# A nanobody against an OriC-binding nucleoid-associated protein

The target is an OriC-binding nucleoid-associated protein from Erwiniaceae.

Target sequence: MTVHDYLLKFRKVSSLDSLERLFDHLNYSLTDEQDIINMYRAADHRRAELVSGGRLFDLGQVPKSVWHYVV

Starting nanobody, numbered sequentially: DVQLVESGGGLVNPGGSLRLSCAASGRLSNIGTMGWFRQAPGKEREFVVAIFWYGGTIDAVSLEGRFTISRDNAKNTVYLQINSLRPEDTAVYYCASKSPRYVPSSNIDARFDYWGQGTLVTVSS

All structures and effects described here were computed rather than measured, and real binding may differ.

## 1. Phe52Leu

Following Phe52Leu in CDR2, the binder was predicted to bind about as tightly as the starting design, which remained the reference. Phenylalanine had rested against the target's Asp44, Trp67, Val70 and Val71, and leucine kept all but Val70. A smaller hydrophobic side chain apparently covered this patch adequately.

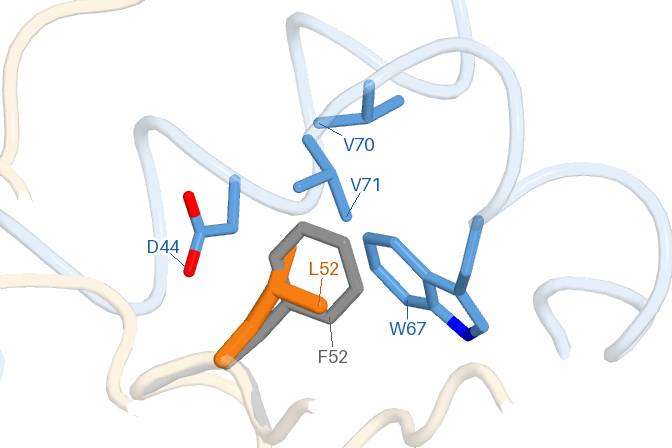
Phe52Leu beside target Asp44, Trp67, Val70 and Val71, with the old side chain gray, the new one orange and the target's residues blue. These views use one predicted model apiece and draw its polar contacts as dashes; some don't hold up in repeat predictions, and the text doesn't count them.

## 2. Thr33Ala

The Thr33Ala variant was expected to bind far better and became the reference. This CDR1 threonine had made no stable contact, and alanine only grazed the target's Val71, but the pose shifted. Binder Tyr54 reached target Ile37, Lys98 reached Val71 and Tyr102 reached Leu16, while the binder's Leu28 left the target and its Trp53 left Ile37. Trimming the side chain may have let the loops settle more favorably.

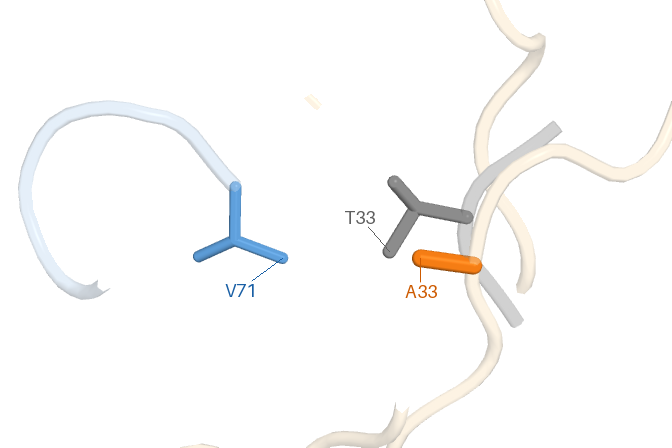
Thr33Ala with target Val71.

## 3. Pro100Asp/Ile108Val

In predicted binding, Pro100Asp/Ile108Val fell far short of the reference. In CDR3, proline had lain against the target's Tyr40 and hydrogen-bonded through its backbone to Arg47, while isoleucine touched Val71. The variant had no reliable placement. Losing proline's rigidity may have loosened the loop, though the swaps were not separated.

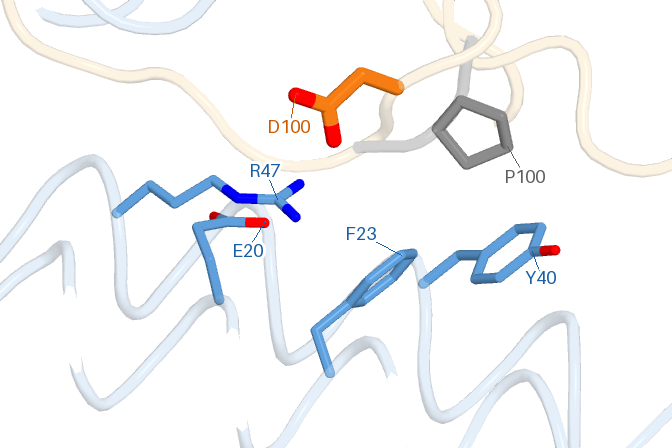
Pro100Asp laid onto the earlier pose, with target Glu20, Phe23, Tyr40 and Arg47.

## 4. Pro100Met/Arg111Lys

The computed effect of Pro100Met/Arg111Lys was strongly unfavorable, and again no dependable pose emerged. Arg111 in CDR3 had hydrogen-bonded to the backbone of the target's His68, Tyr69 and Val71. Lysine keeps the charge but lacks arginine's broad fan of donors, while methionine cannot restrain a backbone as proline does. Either could have mattered.

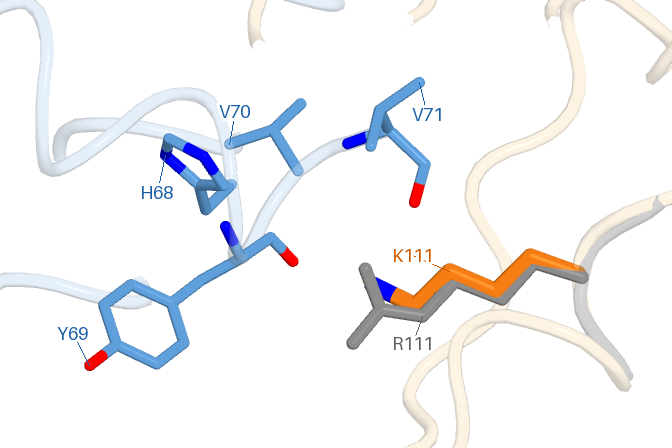
Arg111Lys laid onto the earlier pose, with target His68, Tyr69, Val70 and Val71.

## 5. Tyr54Trp/Arg111Met

With Tyr54Trp/Arg111Met, modelled binding stayed about level, and the reference stood. Tyr54 in CDR2 had touched the target's Ile37, Tyr40 and Arg41. Tryptophan exchanged Ile37 for Asp44 and Trp67, and hydrogen-bonded to Asp44. Methionine gave up arginine's hydrogen bonds and simply leaned on target Tyr69. A gain may have offset a loss, but Arg111 was evidently replaceable in this pairing.

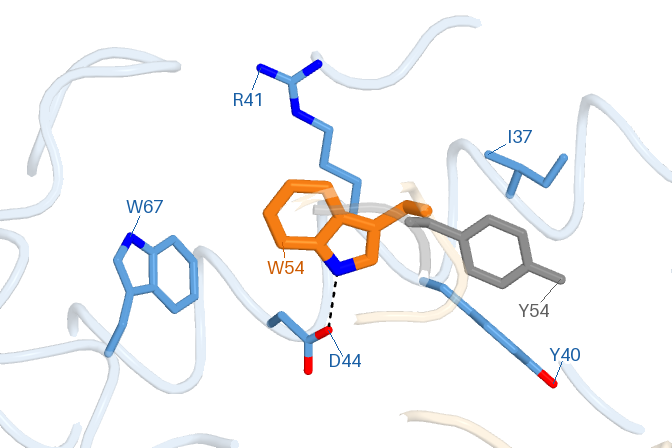
Tyr54Trp with target Ile37, Tyr40, Arg41, Asp44 and Trp67.

## 6. Tyr102Arg

The Tyr102Arg variant was predicted to bind far worse. This CDR3 tyrosine had contacted the target's Leu16, Glu20, Arg47 and Val70, with hydrogen bonds from its own backbone to Glu20 and to the backbone of Tyr69. Arginine retained only the Arg47 contact and the Tyr69 bond. A positive charge beside the target's own arginine was probably a poor match.

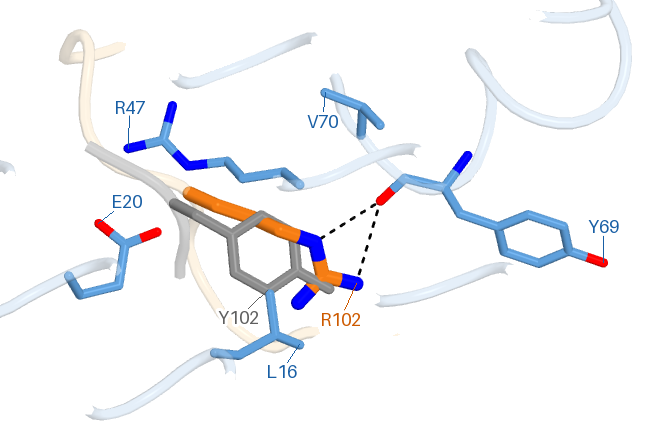
Tyr102Arg with target Leu16, Glu20, Arg47, Tyr69 and Val70.

## 7. Ile58Phe/Tyr102Ser

Ile58Phe/Tyr102Ser greatly underperformed the reference in expected binding. In CDR2, phenylalanine kept isoleucine's contacts with the target's Trp67, His68 and Val71 and added Lys64, but binder Phe52 lost Asp44 and Trp67. Serine touched only target Arg47. The bulky ring may have displaced its neighbor, although serine's share of the decline was unknown.

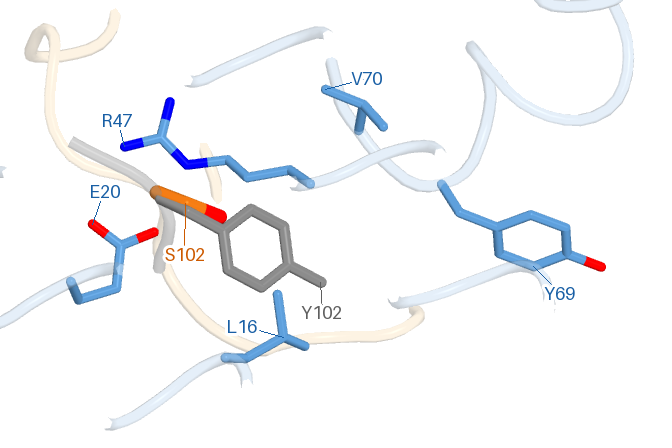
Tyr102Ser with target Leu16, Glu20, Arg47, Tyr69 and Val70.

## 8. Phe52Ile/Tyr102Phe

The modelled effect of Phe52Ile/Tyr102Phe was unfavorable. Of the target residues that Phe52 had covered, isoleucine held only Trp67. Phe102 kept target Arg47 and Val70 but lost Leu16, Glu20 and the bond to Tyr69, which had presumably used tyrosine's hydroxyl. Contact thinned at both sites, so neither swap could be singled out.

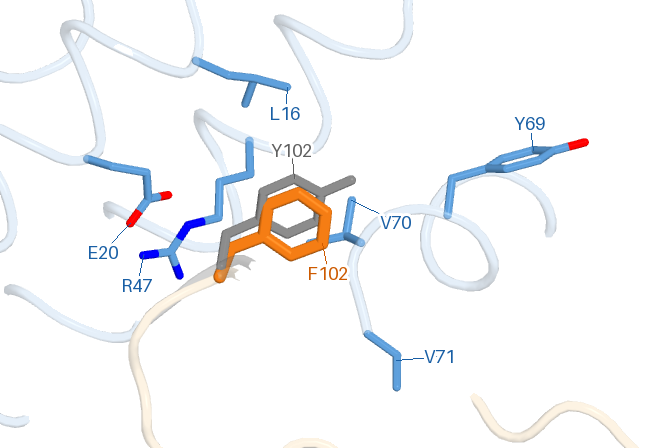
Tyr102Phe with target Leu16, Glu20, Arg47, Tyr69, Val70 and Val71.

## 9. Ile58Val/Asp109Glu

Following Ile58Val/Asp109Glu, the binder was predicted to bind more tightly, and it became the reference. Valine reached the same target residues as isoleucine, Trp67, His68 and Val71, while CDR3 position 109 made no lasting contact with either acid. Binder Pro100 gained target Phe23, and binder Arg111 lost its bond to Tyr69. These small changes did not clearly explain the improvement.

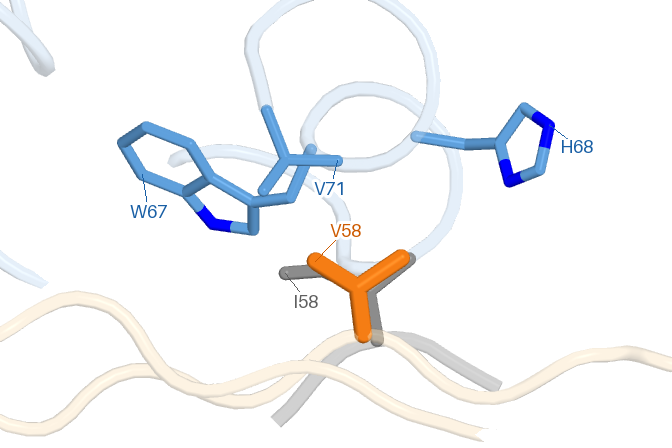
Ile58Val with target Trp67, His68 and Val71.

## 10. Tyr54Phe/Ile108Pro

The Tyr54Phe/Ile108Pro variant was expected to bind worse. Tyr54 had by now been lying against the target's Tyr40, Arg41 and Asp44. Phenylalanine moved to Ile37 and Tyr40, with a backbone hydrogen bond to Arg41, perhaps because it had no hydroxyl to offer Asp44. Proline lost isoleucine's contact with target Val71 and only brushed His68, another possible cost.

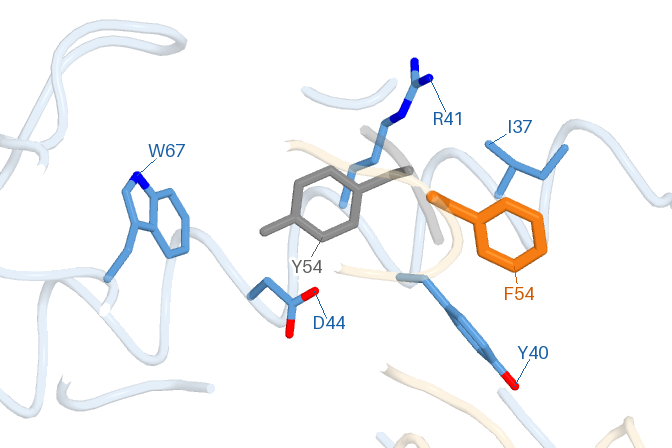
Tyr54Phe with target Ile37, Tyr40, Arg41, Asp44 and Trp67.

## 11. Tyr54Lys/Asp59His

In computed binding, Tyr54Lys/Asp59His trailed the reference. Lysine touched the target's Ile36 and Tyr40, leaving Arg41 and Asp44, and histidine lost the faint contact of CDR2's Asp59 with target Lys64. A flexible cation may suit the surface around Arg41 less well than a flat ring, though both swaps could have contributed.

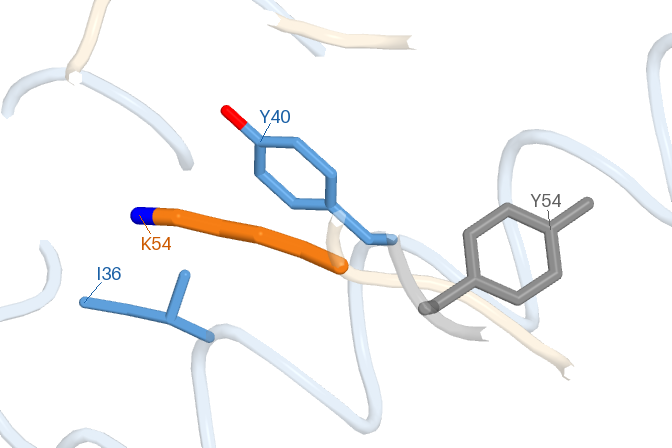
Tyr54Lys with target Ile36 and Tyr40, the old binder laid onto the new pose.

## 12. Ser29His/Asp59Tyr

The predicted effect of Ser29His/Asp59Tyr was roughly neutral, and neither swap was kept. In CDR1, histidine lost serine's backbone hydrogen bond to the target's Tyr40. Tyr59 gained a backbone bond to target His68, and binder Glu64 formed a salt bridge with target Lys64, while binder Tyr102 lost its packing against Glu20. These exchanges may have balanced out.

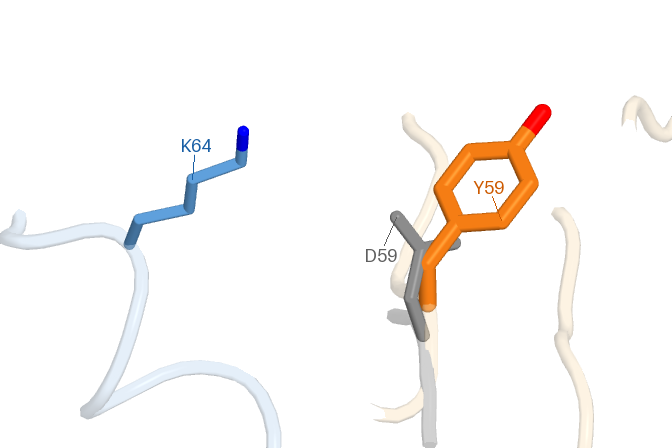
Asp59Tyr with target Lys64.

## 13. Ile31His/Tyr102Ser

With Ile31His/Tyr102Ser, the binder was expected to hold the target about as tightly as the reference, which was retained. In CDR1, histidine settled against the target's Tyr40, which isoleucine had only grazed. Serine lost target Leu16 but kept Glu20 and Arg47, including the backbone bond to Glu20. The ring at 102 was therefore dispensable here, perhaps because that bond survived or because histidine compensated.

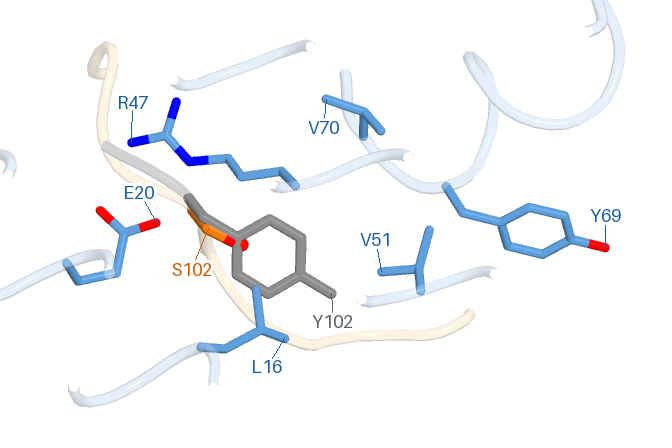
Tyr102Ser with target Leu16, Glu20, Arg47, Val51, Tyr69 and Val70.

## 14. Lys98Leu

The Lys98Leu variant was predicted to bind far worse and could not be placed with confidence. This CDR3 lysine had lain against Val71, the target's last residue. Leucine might seem a natural partner for valine, so the result suggested a need for lysine's reach or charge, possibly to complement the terminal carboxylate.

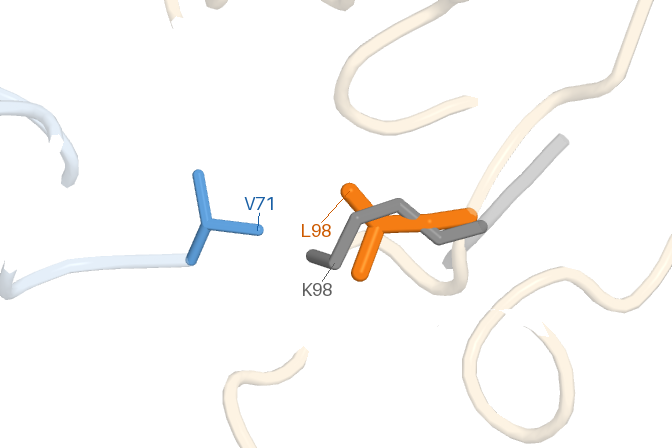
Lys98Leu with target Val71.

## 15. Tyr54Glu/Pro100Leu

Modelled binding for Tyr54Glu/Pro100Leu fell far below the reference, with no trustworthy pose. Glutamate put a negative charge where tyrosine had met the target's Asp44, and leucine replaced the proline that had touched target Phe23 and Tyr40. Repulsion and a looser CDR3 were both plausible causes.

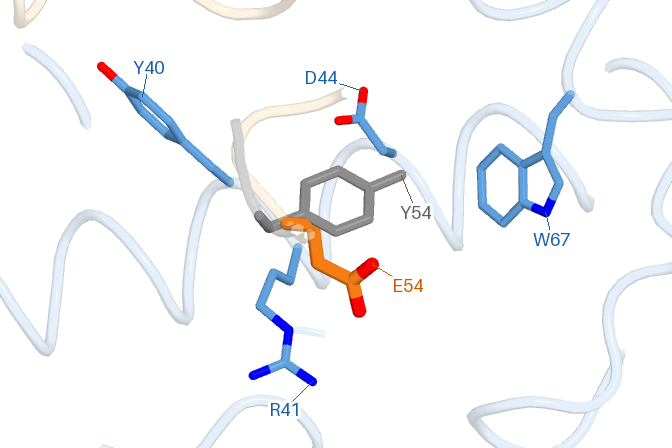
Tyr54Glu laid onto the earlier pose, with target Tyr40, Arg41, Asp44 and Trp67.

## 16. Lys98Ser/Arg101Tyr

The expected effect of Lys98Ser/Arg101Tyr was strongly unfavorable, and the binder's position was again uncertain. Arg101 in CDR3 had rested on the target's Phe23 and formed a salt bridge with Asp24, which tyrosine cannot do. Since replacing Lys98 alone had already proved costly, the decline could not be assigned to that bridge.

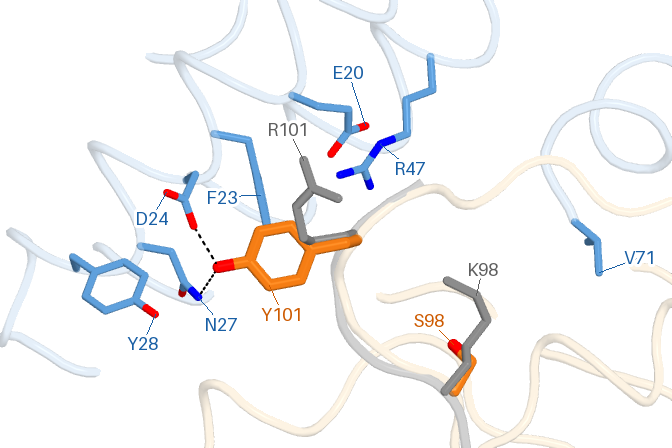
Lys98Ser/Arg101Tyr with target Glu20, Phe23, Asp24, Asn27, Tyr28, Arg47 and Val71.

## 17. Tyr54Phe/Tyr102Ile

Following Tyr54Phe/Tyr102Ile, the binder was predicted to bind much less tightly. Phenylalanine left the target's Tyr40 and Asp44 and sat against Ile37 and Arg41. Isoleucine touched target Leu16, Arg47 and Val70 but lost Glu20 and the backbone bond to it. Both sites thus gave up an acidic partner, which hydrophobic contact apparently did not replace.

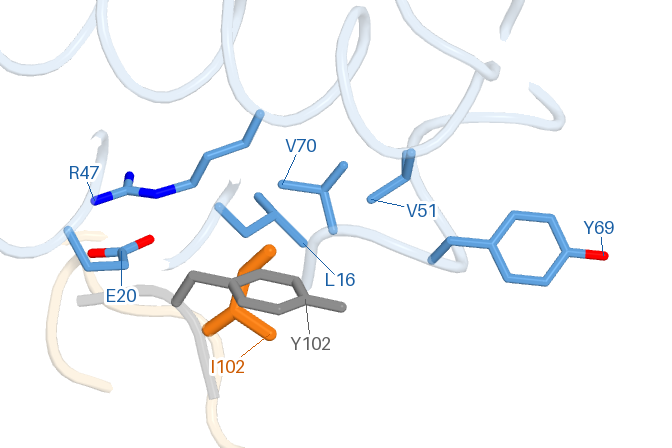
Tyr102Ile with target Leu16, Glu20, Arg47, Val51, Tyr69 and Val70.

## 18. Val103Ile/Asp113Arg

The Val103Ile/Asp113Arg variant was expected to bind better and became the reference. Neither CDR3 position touched the target consistently before or after, so the contacts offered no explanation. An indirect effect on loop shape or overall charge was possible.

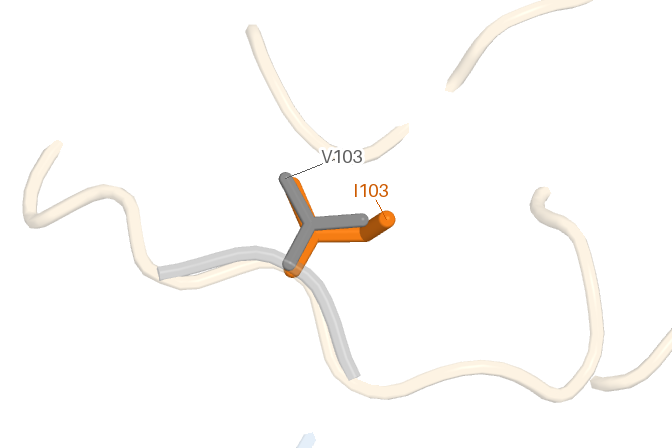
Val103Ile, with no target residue close enough to be drawn.

## 19. Asp59Thr

In predicted binding, Asp59Thr underperformed the reference. Aspartate had only skimmed the target's His68, whereas threonine made a backbone hydrogen bond to it, and binder Tyr102 traded target Val51 for Val70. The contacts did not account for the decline, a reminder that an added hydrogen bond need not improve a design.

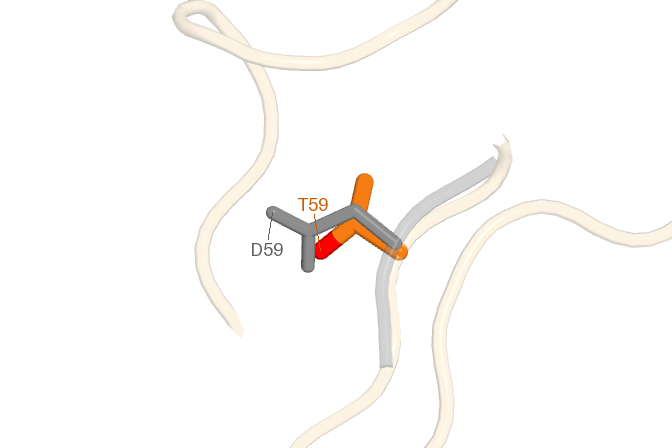
Asp59Thr, with no target residue close enough to be drawn.

## The final design

The best design was variant 18, carrying Thr33Ala/Ile58Val/Val103Ile/Asp109Glu/Asp113Arg. It was predicted to bind far better than the starting nanobody, with a confidently modelled interface.

Final sequence: DVQLVESGGGLVNPGGSLRLSCAASGRLSNIGAMGWFRQAPGKEREFVVAIFWYGGTVDAVSLEGRFTISRDNAKNTVYLQINSLRPEDTAVYYCASKSPRYIPSSNIEARFRYWGQGTLVTVSS

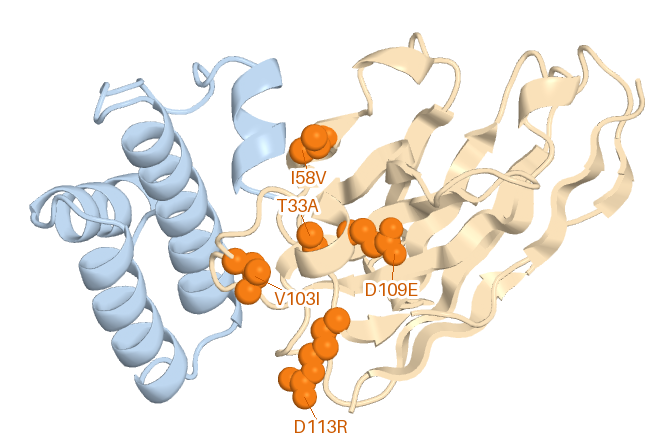
The final complex, with the target pale blue, the binder pale orange and the side chains that differ from the start shown as orange spheres.

## What the target wants

Around the target's Trp67, His68 and Val71, the predictions favored hydrophobic side chains: phenylalanine or leucine at binder position 52, compact valine at 58 and isoleucine at 108, with framework Phe47 against His68. Lys98 beside Val71 appeared important, while Arg111 bonded to the target's backbone but could be replaced in one pairing.

At the target's Tyr40, Arg41 and Asp44, they favored an aromatic hydrogen-bond donor at binder position 54, tyrosine or possibly tryptophan, with Trp53 alongside on target Ile37. Across the target's Glu20, Phe23, Asp24 and Arg47, they favored rigid Pro100, positively charged Arg101 and an uncharged residue at 102, usually tyrosine, that kept its backbone bond to Glu20.

The single swaps to avoid were Lys98Leu, Tyr102Arg and Asp59Thr. Replacing Pro100, enlarging residue 58, or placing phenylalanine or a charge at 54 also accompanied weaker predicted binding, though only in paired swaps. The predicted gains came from keeping the main contacts and adjusting their surroundings, most clearly with a small alanine at binder position 33.